Designing a minibinder for a Halomonas GGDEF domain

How does a small protein hold on to a site made of an exposed strand, a glycine-containing loop and a partly polar helical surface? The strand offers backbone hydrogen bonds, which demand precise alignment. Around it, nonpolar side chains lie among charged and polar ones, so a binder must cover the former without leaving the latter short of partners. The target posing this problem is a GGDEF domain-containing protein from an unclassified Halomonas.

Target sequence: MEGQAAMEIARAQRSGAPLSLIAIDLDHFKRINDTHGHDVGDLVLQAFANTARALLRDGDVLCRMGGEEFAVLLPDTHREQALEVAERLRKAVATTPARVGQAGMEDATLAYTASLGVTLICAGESTLKPAIKRADQGLYAAKEAGRNRAHWQPATS

Starting binder, 81 residues: MKKMTKEEFLKALEEAREEAKKKGATVKVTAVFNPDPDDDEHNRLILRLKIKEKQYEAAIEFLERIGVLGSPNALISIEVQ

A model of the two together, with the target as the first chain:
């Protein structure tokens, strides 16, 4: 993530093109693991990644940041476009249950959702850290509002 | 569909197994697991097992491992096809 992010930040600074970041958390992921076991949790993570990759453009960067946390870097993408991508991700996840069954005898699906925090990467920011912090604030706001939603976090100073 | 204790489920499953054996049929287990009864939108698990004679121990182990067996949050149905 960091090396590719540095390249995209430098590219955006040279061109003046907008660059956006989405922070993503899978809603109630600890509960999925605690209730159904870590094998099911791993299948949910895989289902999310597959859903996101099918929706994102070739130039977009999807990265797993930790346990149930993901980030998406969106080149050439300003606020309105970034929110559209975030909403498409949210809806795709909410309408595509994870397949958690084993081959052979079971058909098992688990419904899940994600919360998303969306922000710009500002001119003068040479790393992702400040933008991740802002996106995390938006993510927290999305969770507080009831989860299963995207929240824009402006880059104010 | 109804809530079942582990003991109730195992008894019902054995009865269905014996009936299926007589008929040359299979046993179907359907479960709906909802970890929060006030929120049916998040983390709802839907499961359908079609159990053949050699698969009963594996099916029981799977239902136990996935947290459905004996759970107050699971509604279960057992049918002979």
């Amino acid at each position: 993530m960091e090396g590719q992010a540095a390249m995209e930040i430098a590219r955006a600074q040279r061109s003046g093109a907008p660059l956006s970041l989405i922070a993503i958390d899978l809603d109630h992921f600890k509960r999925i693991n605690d209730t159904h076991g870590h094998d099911v949790g791993d299948l949910v993570l895989q289902a999310f990644a597959n859903t996101a990759r099918a929706l994102l453009r070739d130039g977009d960067v999807l990265c797993r940041m930790g346990g149930e946390e993901f980030a998406v870097l969106l080149p050439d993408t300003h606020r309105e476009q970034a929110l559209e991508v975030a909403e498409r991700l949210r809806k795709a996840v909410a309408t595509t249950p994870a397949r958690v069954g084993q081959a052979g005898m079971e058909d098992a699906t688990l419904a899940y959702t994600a919360s998303l925090g969306v922000t710009l990467i500002c001119a003068g920011e040479s790393t992702l850290k400040p933008a991740i912090k802002r996106a995390d604030q938006g993510l927290y706001a999305a969770k507080e509002a009831g989860r299963n939603r995207a929240h824009w976090q402006p880059a104010t100073s | 569909m109804k809530k079942m204790t582990k003991e109730e489920f195992l008894k019902a499953l054995e009865e269905a197994r014996e009936e299926a054996k007589k008929k040359g049929a299979t046993v179907k287990v359907t479960a709906v697991f909802n970890p929060d009864p006030d929120d049916d939108e998040h983390n709802r698990l839907i499961l359908r097992l079609k159990i053949k004679e050699k698969q009963y121990e594996a099916a029981i182990e799977f239902l136990e491992r996935i947290g459905v067996l004996g759970s107050p949050n699971a509604l279960i149905s057992i049918e002979v096809q």

All the complexes here are computer models, and every binding outcome is a prediction drawn from them, not a measurement.

Initially, the binder's second strand and the loop before it run alongside target M105 to A111. Its second helix lies against target M105 and Q102, and its first strand meets target T35 and H36. Each candidate edits the current lead, at first this starting binder, and is compared with it. Edited positions always belong to the binder.

What does A59V do to a helix position where alanine touches target M105?

Result: Predicted binding is reduced, and the binder finds no reliable placement. The branched side chain may crowd the methionine, though this is tentative.

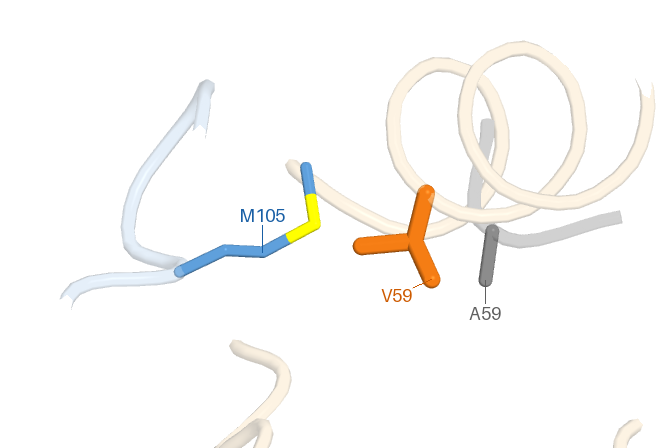
A59V beside target M105, with the old side chain gray, the new one orange and target residues blue. Throughout, dashed lines are the polar contacts of just the one model drawn; the text goes by what most predictions agree on, which may be fewer bonds.

How does N43I/L47R fare? Loop residue N43 hydrogen-bonds to target R31, touches I32 and pairs its backbone with A111, while strand residue L47 rests against target A108.

Result: The pair is expected to reduce affinity, and the modelled pose is uncertain. Losing a polar partner for the target's arginine or putting charge beside its alanine could each be responsible.

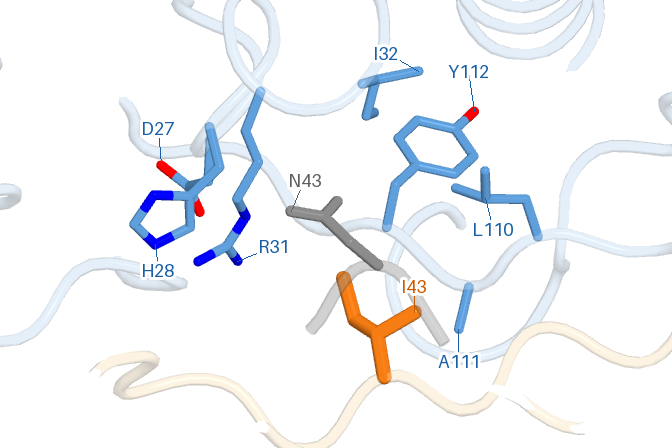
N43I, overlaid on the earlier pose, near target H28, R31, I32 and A111.

What if A59M replaces the alanine beside target M105 with a long, flexible side chain?

Result: Predicted binding is reduced, with no dependable model of the complex. Space may be limited here, even for a side chain that can bend.

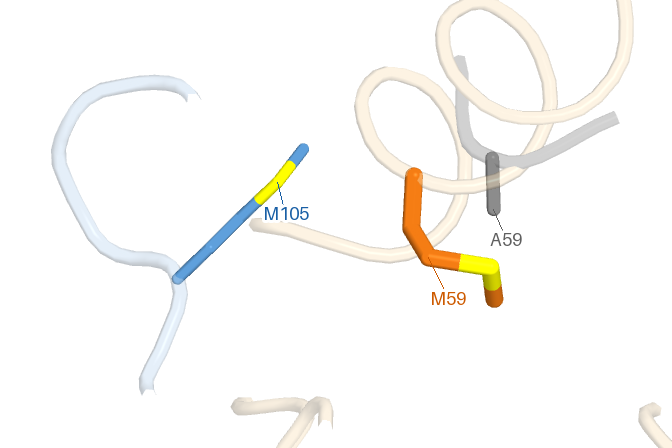
A59M beside target M105.

What follows from F33L/E41Y? On the first strand, F33 lies against target T35 and H36, while loop residue E41 only grazes target A111 and N148.

Result: Predicted binding is essentially unchanged, so the lead stays. L33 keeps the contact with target H36, and Y41 merely brushes target A111. The contact with T35 appears dispensable in this pairing.

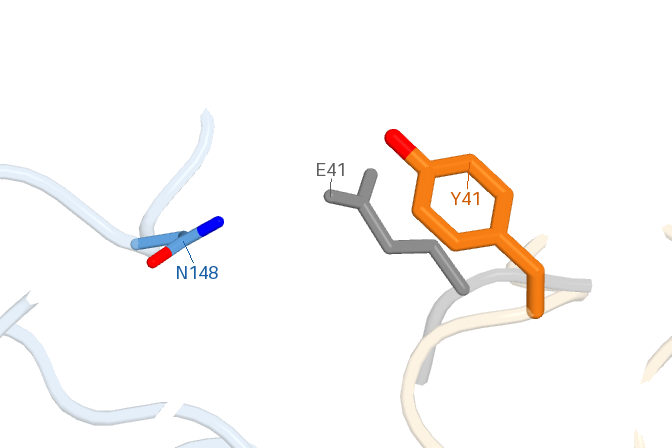
E41Y near target N148.

Consider R44L/L45K. How does the interface respond, given that R44 pairs its backbone with target A111 and L45 nestles against target H36 and L110?

Result: Affinity is expected to fall, and no clear pose emerges. Lysine's charge probably suits the leucine's largely nonpolar surroundings poorly, although R44L may contribute.

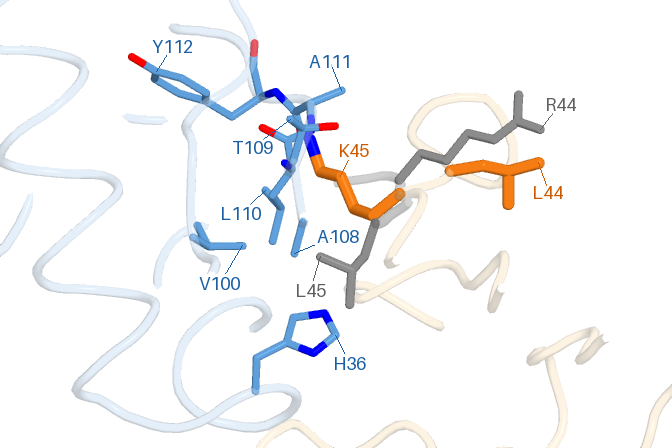
R44L/L45K, overlaid on the earlier pose, near target H36, L110 and A111.

What about I46A/L47I, where I46 makes a backbone hydrogen bond with target T109 and L47 touches target A108?

Result: Predicted binding stays about level, and the edits are not kept. Both contacts survive, though binder H42 loses its hydrogen bond to target T113. Alanine can supply the same backbone bond, and isoleucine preserves leucine's nonpolar character, which may explain the tolerance.

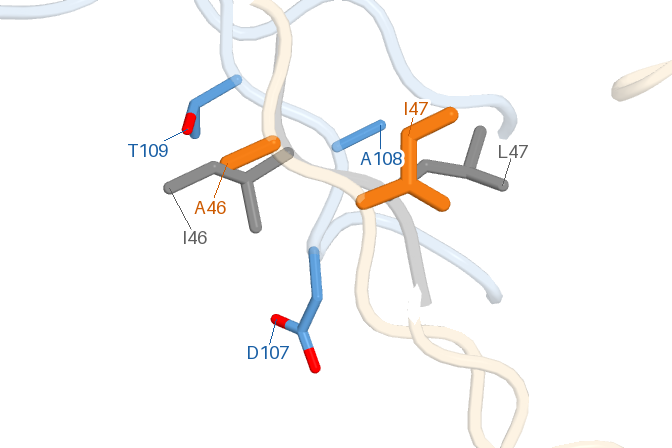
I46A/L47I alongside target D107, A108 and T109.

What happens with R44Q/A59V, which alters both the backbone partner of target A111 and the alanine against target M105?

Result: There is little change in predicted binding, and the lead stands. Q44 keeps the backbone bond, and V59 touches target M105. Valine can therefore fit, so crowding cannot fully account for A59V alone. The contacts do not explain the difference.

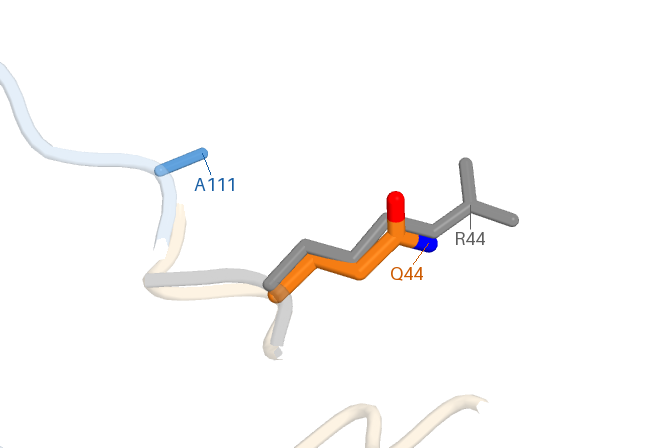
R44Q beside target A111.

How does P35R/L49K compare with the lead, in which P35 leans on target R31 and L49 on target E106?

Result: These edits are expected to reduce affinity, and the binder's position becomes doubtful. Arginine could repel target R31, and any attraction between lysine and target E106 may not repay the loss of leucine. The two effects cannot be separated.

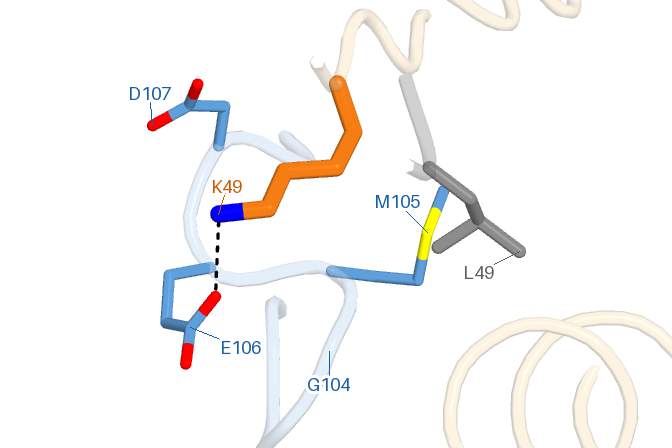
L49K near target G104, M105, E106 and D107.

What does R44L/A59D bring to the positions that meet target A111 through the backbone and target M105 through the side chain?

Result: Predicted binding is reduced, without a trustworthy pose. Aspartate is plausibly a poor neighbor for methionine, but R44L has now appeared in two unfavorable pairs and remains a suspect.

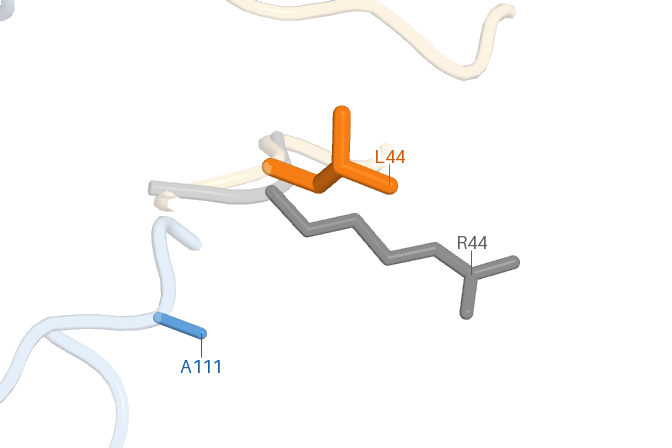
R44L, overlaid on the earlier pose, beside target A111.

What comes of D39P/R65K? Binder D39 sits in a loop with no lasting target contact, and helix residue R65 only skims target Q102.

Result: Predicted binding is greatly improved, and this candidate becomes the current lead. K65 hydrogen-bonds to target Q102, while P39 still has no steady partner. The pose shifts: binder L45 gains contacts with target H28, R31 and I32, and binder H42 leaves target H28 and T113. Proline may stiffen the loop while lysine secures the helix, but neither is tested alone.

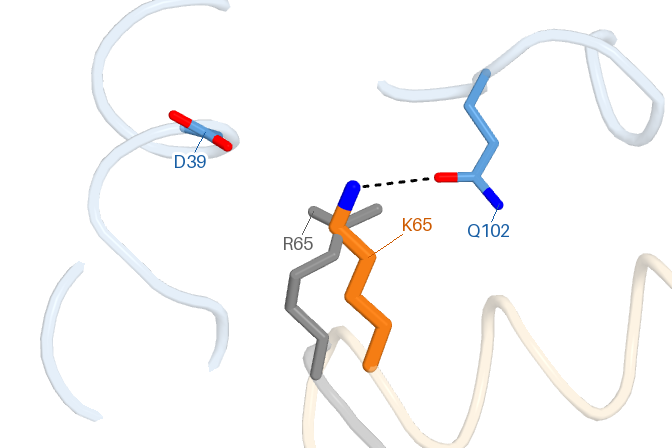
R65K near target D39 and Q102.

In this new pose, helix residue A58 touches target G104. What does A58L do there?

Result: It is expected to reduce affinity. L58 reaches both target G104 and M105, but binder I51 and F62 lose M105, and binder L45 loses target H28. The larger side chain seems to gain its contact by displacing others.

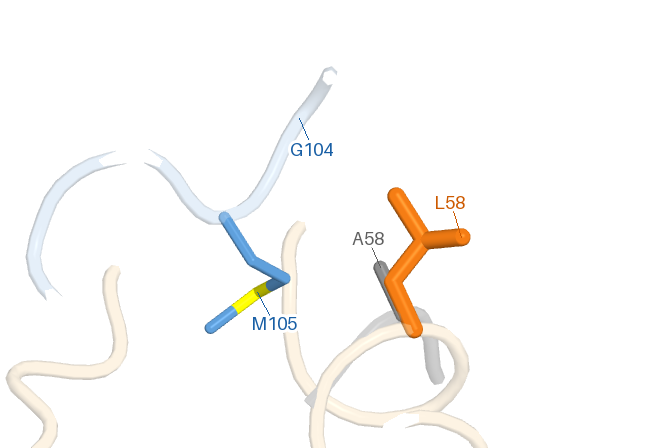
A58L beside target G104 and M105.

How does I51M/Q55E fare, when I51 rests on target M105 and Q55 hydrogen-bonds to the backbone of target G104?

Result: Predicted binding is sharply reduced. Neither new residue holds a steady contact, and the pose shifts. Binder R44 pairs with target A111 as it did at the start, and binder L45 leaves target H28, R31 and I32. Glutamate lacks glutamine's hydrogen-bond donor, which may matter, but I51M could share the blame.

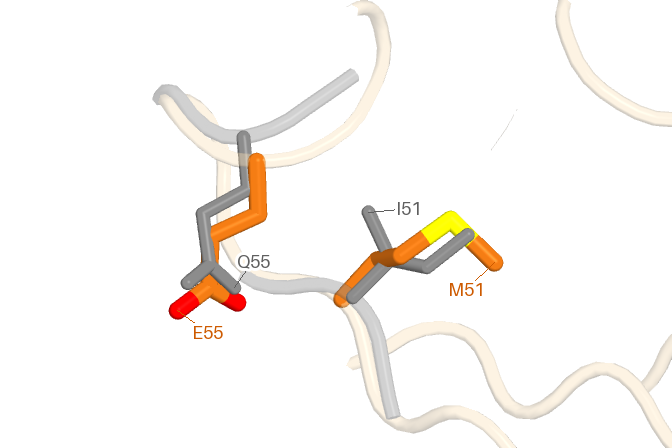
I51M/Q55E, with the old binder overlaid on the new pose and no target residue close enough to draw.

What is the effect of K65Y on the lysine that hydrogen-bonds to target Q102?

Result: Expected affinity drops. Y65 bonds to target D39 instead. The exchange suggests that lysine's link to the Q102 loop is worth more, or that a rigid ring fits less well.

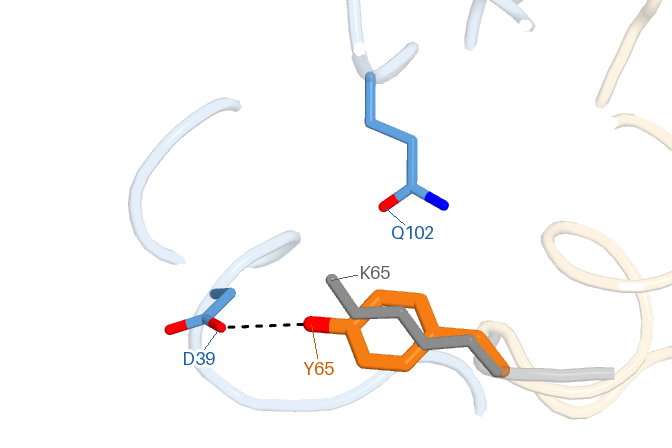
K65Y near target D39 and Q102.

Strand residue L47 now makes only glancing contact with target V100, T109 and L110. What does L47P change?

Result: A large loss of affinity is predicted, with no settled pose. Proline lacks a backbone NH and restricts the chain's geometry, so it probably distorts the strand that pairs with the target.

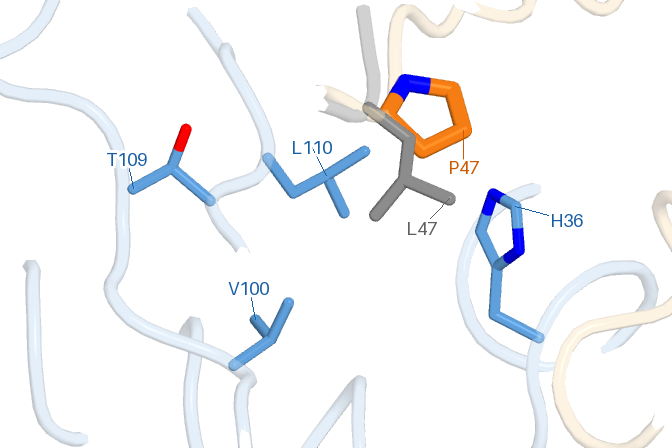
L47P near target H36, V100, T109 and L110.

What does F62Y do to a ring that sits against target V100, G101, Q102, M105 and A108?

Result: This edit is expected to enhance affinity and is carried forward. Y62 retains most of the packing and hydrogen-bonds to the backbone of target V100. Binder L47 gains contact with target L110, while binder A59 loses target M105. The added hydroxyl likely satisfies an exposed backbone group at little cost to the ring's fit.

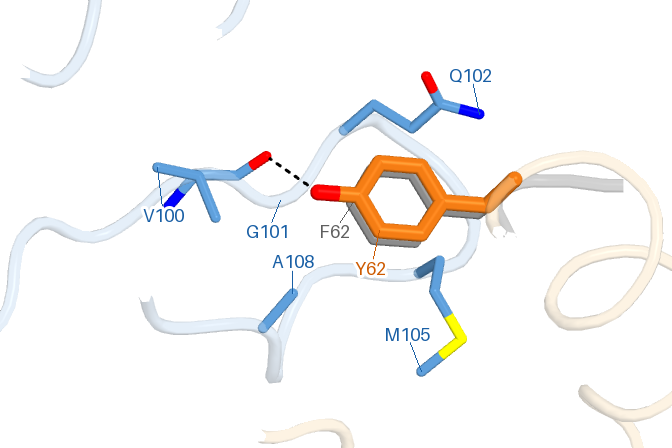
F62Y among target V100, G101, Q102, M105 and A108.

And I46A/L49F? In the current lead, I46 pairs its backbone with target A111, and L49 lies against target M105 and A108.

Result: Predicted binding is much reduced. F49 keeps both neighbors, but A46 loses the backbone bond. Binder K50 and K52 lose their links to target D107, and binder H42 its bond to target N148. The ring may pry the strands apart, or I46A, tolerated in the starting pose, may matter more in this one.

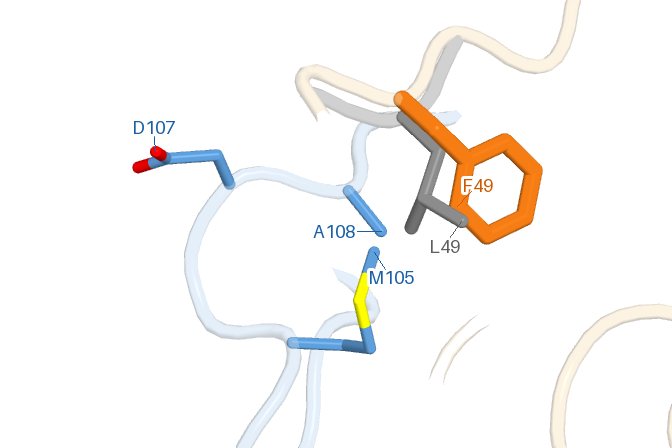
L49F near target M105, D107 and A108.

What about I46L/L49Y, at the same backbone partner of target A111 and the same leucine against target M105 and A108?

Result: Affinity is expected to fall steeply. Y49 touches only target M105, and the strand slips to its starting alignment, with L46 opposite target T109 and R44 opposite target A111. Binder L45 trades target I32 and Y112 for H36 and L110. An aromatic ring at 49 may be too bulky, though both such candidates also change position 46.

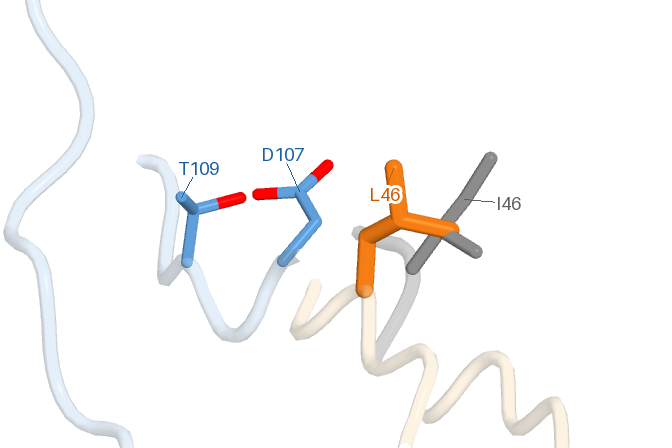
I46L near target D107 and T109, with the old binder overlaid on the new pose.

How does H42N/L49V perform? Loop residue H42 has a backbone hydrogen bond with target N148, and L49 contacts target M105 and A108.

Result: Predicted binding is improved, and both edits join the lead. N42 and V49 preserve those contacts. Binder N43 gains a hydrogen bond to target H28, while binder L47 loses target L110. Compact, strand-favoring valine may seat the strand better, or asparagine may help the loop settle.

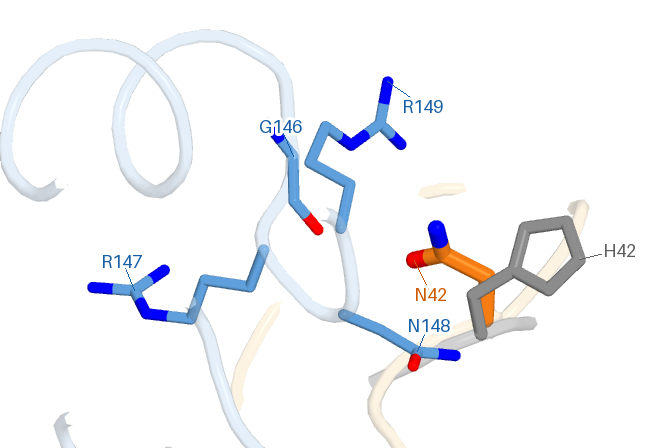
H42N near target G146, R147, N148 and R149.

What does V49R/Y62N do? Both old residues touch target M105 and A108, and Y62 also contacts target G101 and Q102 and bonds to the backbone of V100.

Result: Predicted binding is greatly reduced, and no convincing pose remains. Adding a charge and removing the ring probably leaves the methionine patch poorly covered, though neither edit is isolated.

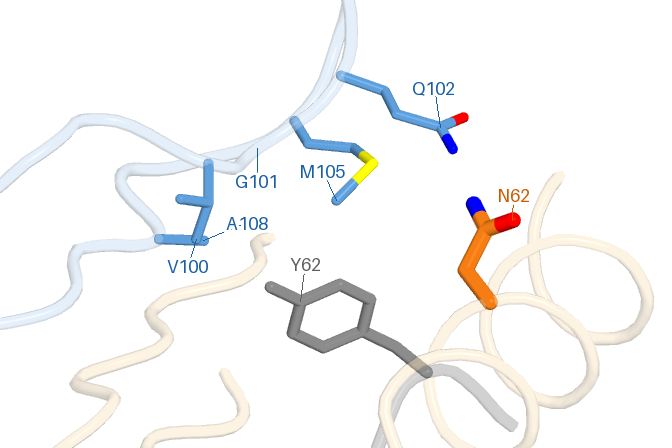
Y62N near target V100, G101, Q102, M105 and A108.

The best design overall carries D39P/H42N/L49V/F62Y/R65K. Its modelled interface is confident, and its predicted binding is far better than that of the start.

Final sequence: MKKMTKEEFLKALEEAREEAKKKGATVKVTAVFNPDPDPDENNRLILRVKIKEKQYEAAIEYLEKIGVLGSPNALISIEVQ

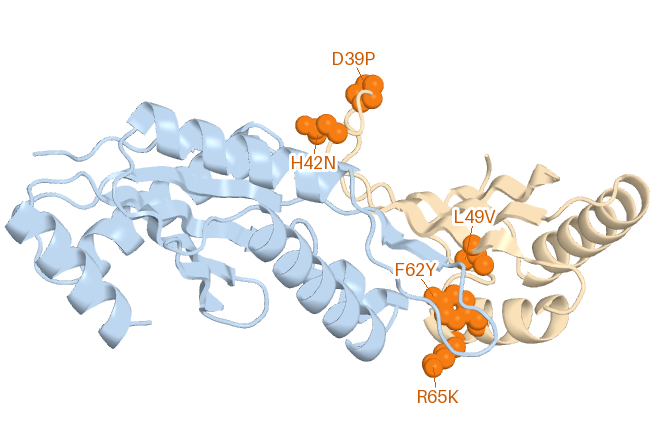
The final complex, with the target pale blue, the binder pale orange and side chains that differ from the start as orange spheres.

So what does this target want? The predictions favor an unbroken binder strand, with positions 46, 48 and 50 pairing their backbones with target A111, T109 and D107, and K52 adding a salt bridge to D107. Around target M105 and A108, they favor a compact nonpolar residue at 49 and tyrosine at 62, which also bonds to the backbone of target V100. Glutamine at 55 and lysine at 65 supply hydrogen bonds to target G104 and Q102.

At the other end, the favored design sets leucine at 45 against target H28, R31, I32 and Y112. Asparagines at 42 and 43 reach target N148, H28 and G146, in a loop with proline at 39.

The predictions argue against proline at 47, tyrosine at 65, and long side chains at 58 or 59. On the less certain evidence of paired edits, they also discourage aromatic rings at 49, charges at 45, 47, 49, 55 or 59, and giving up the ring at 62.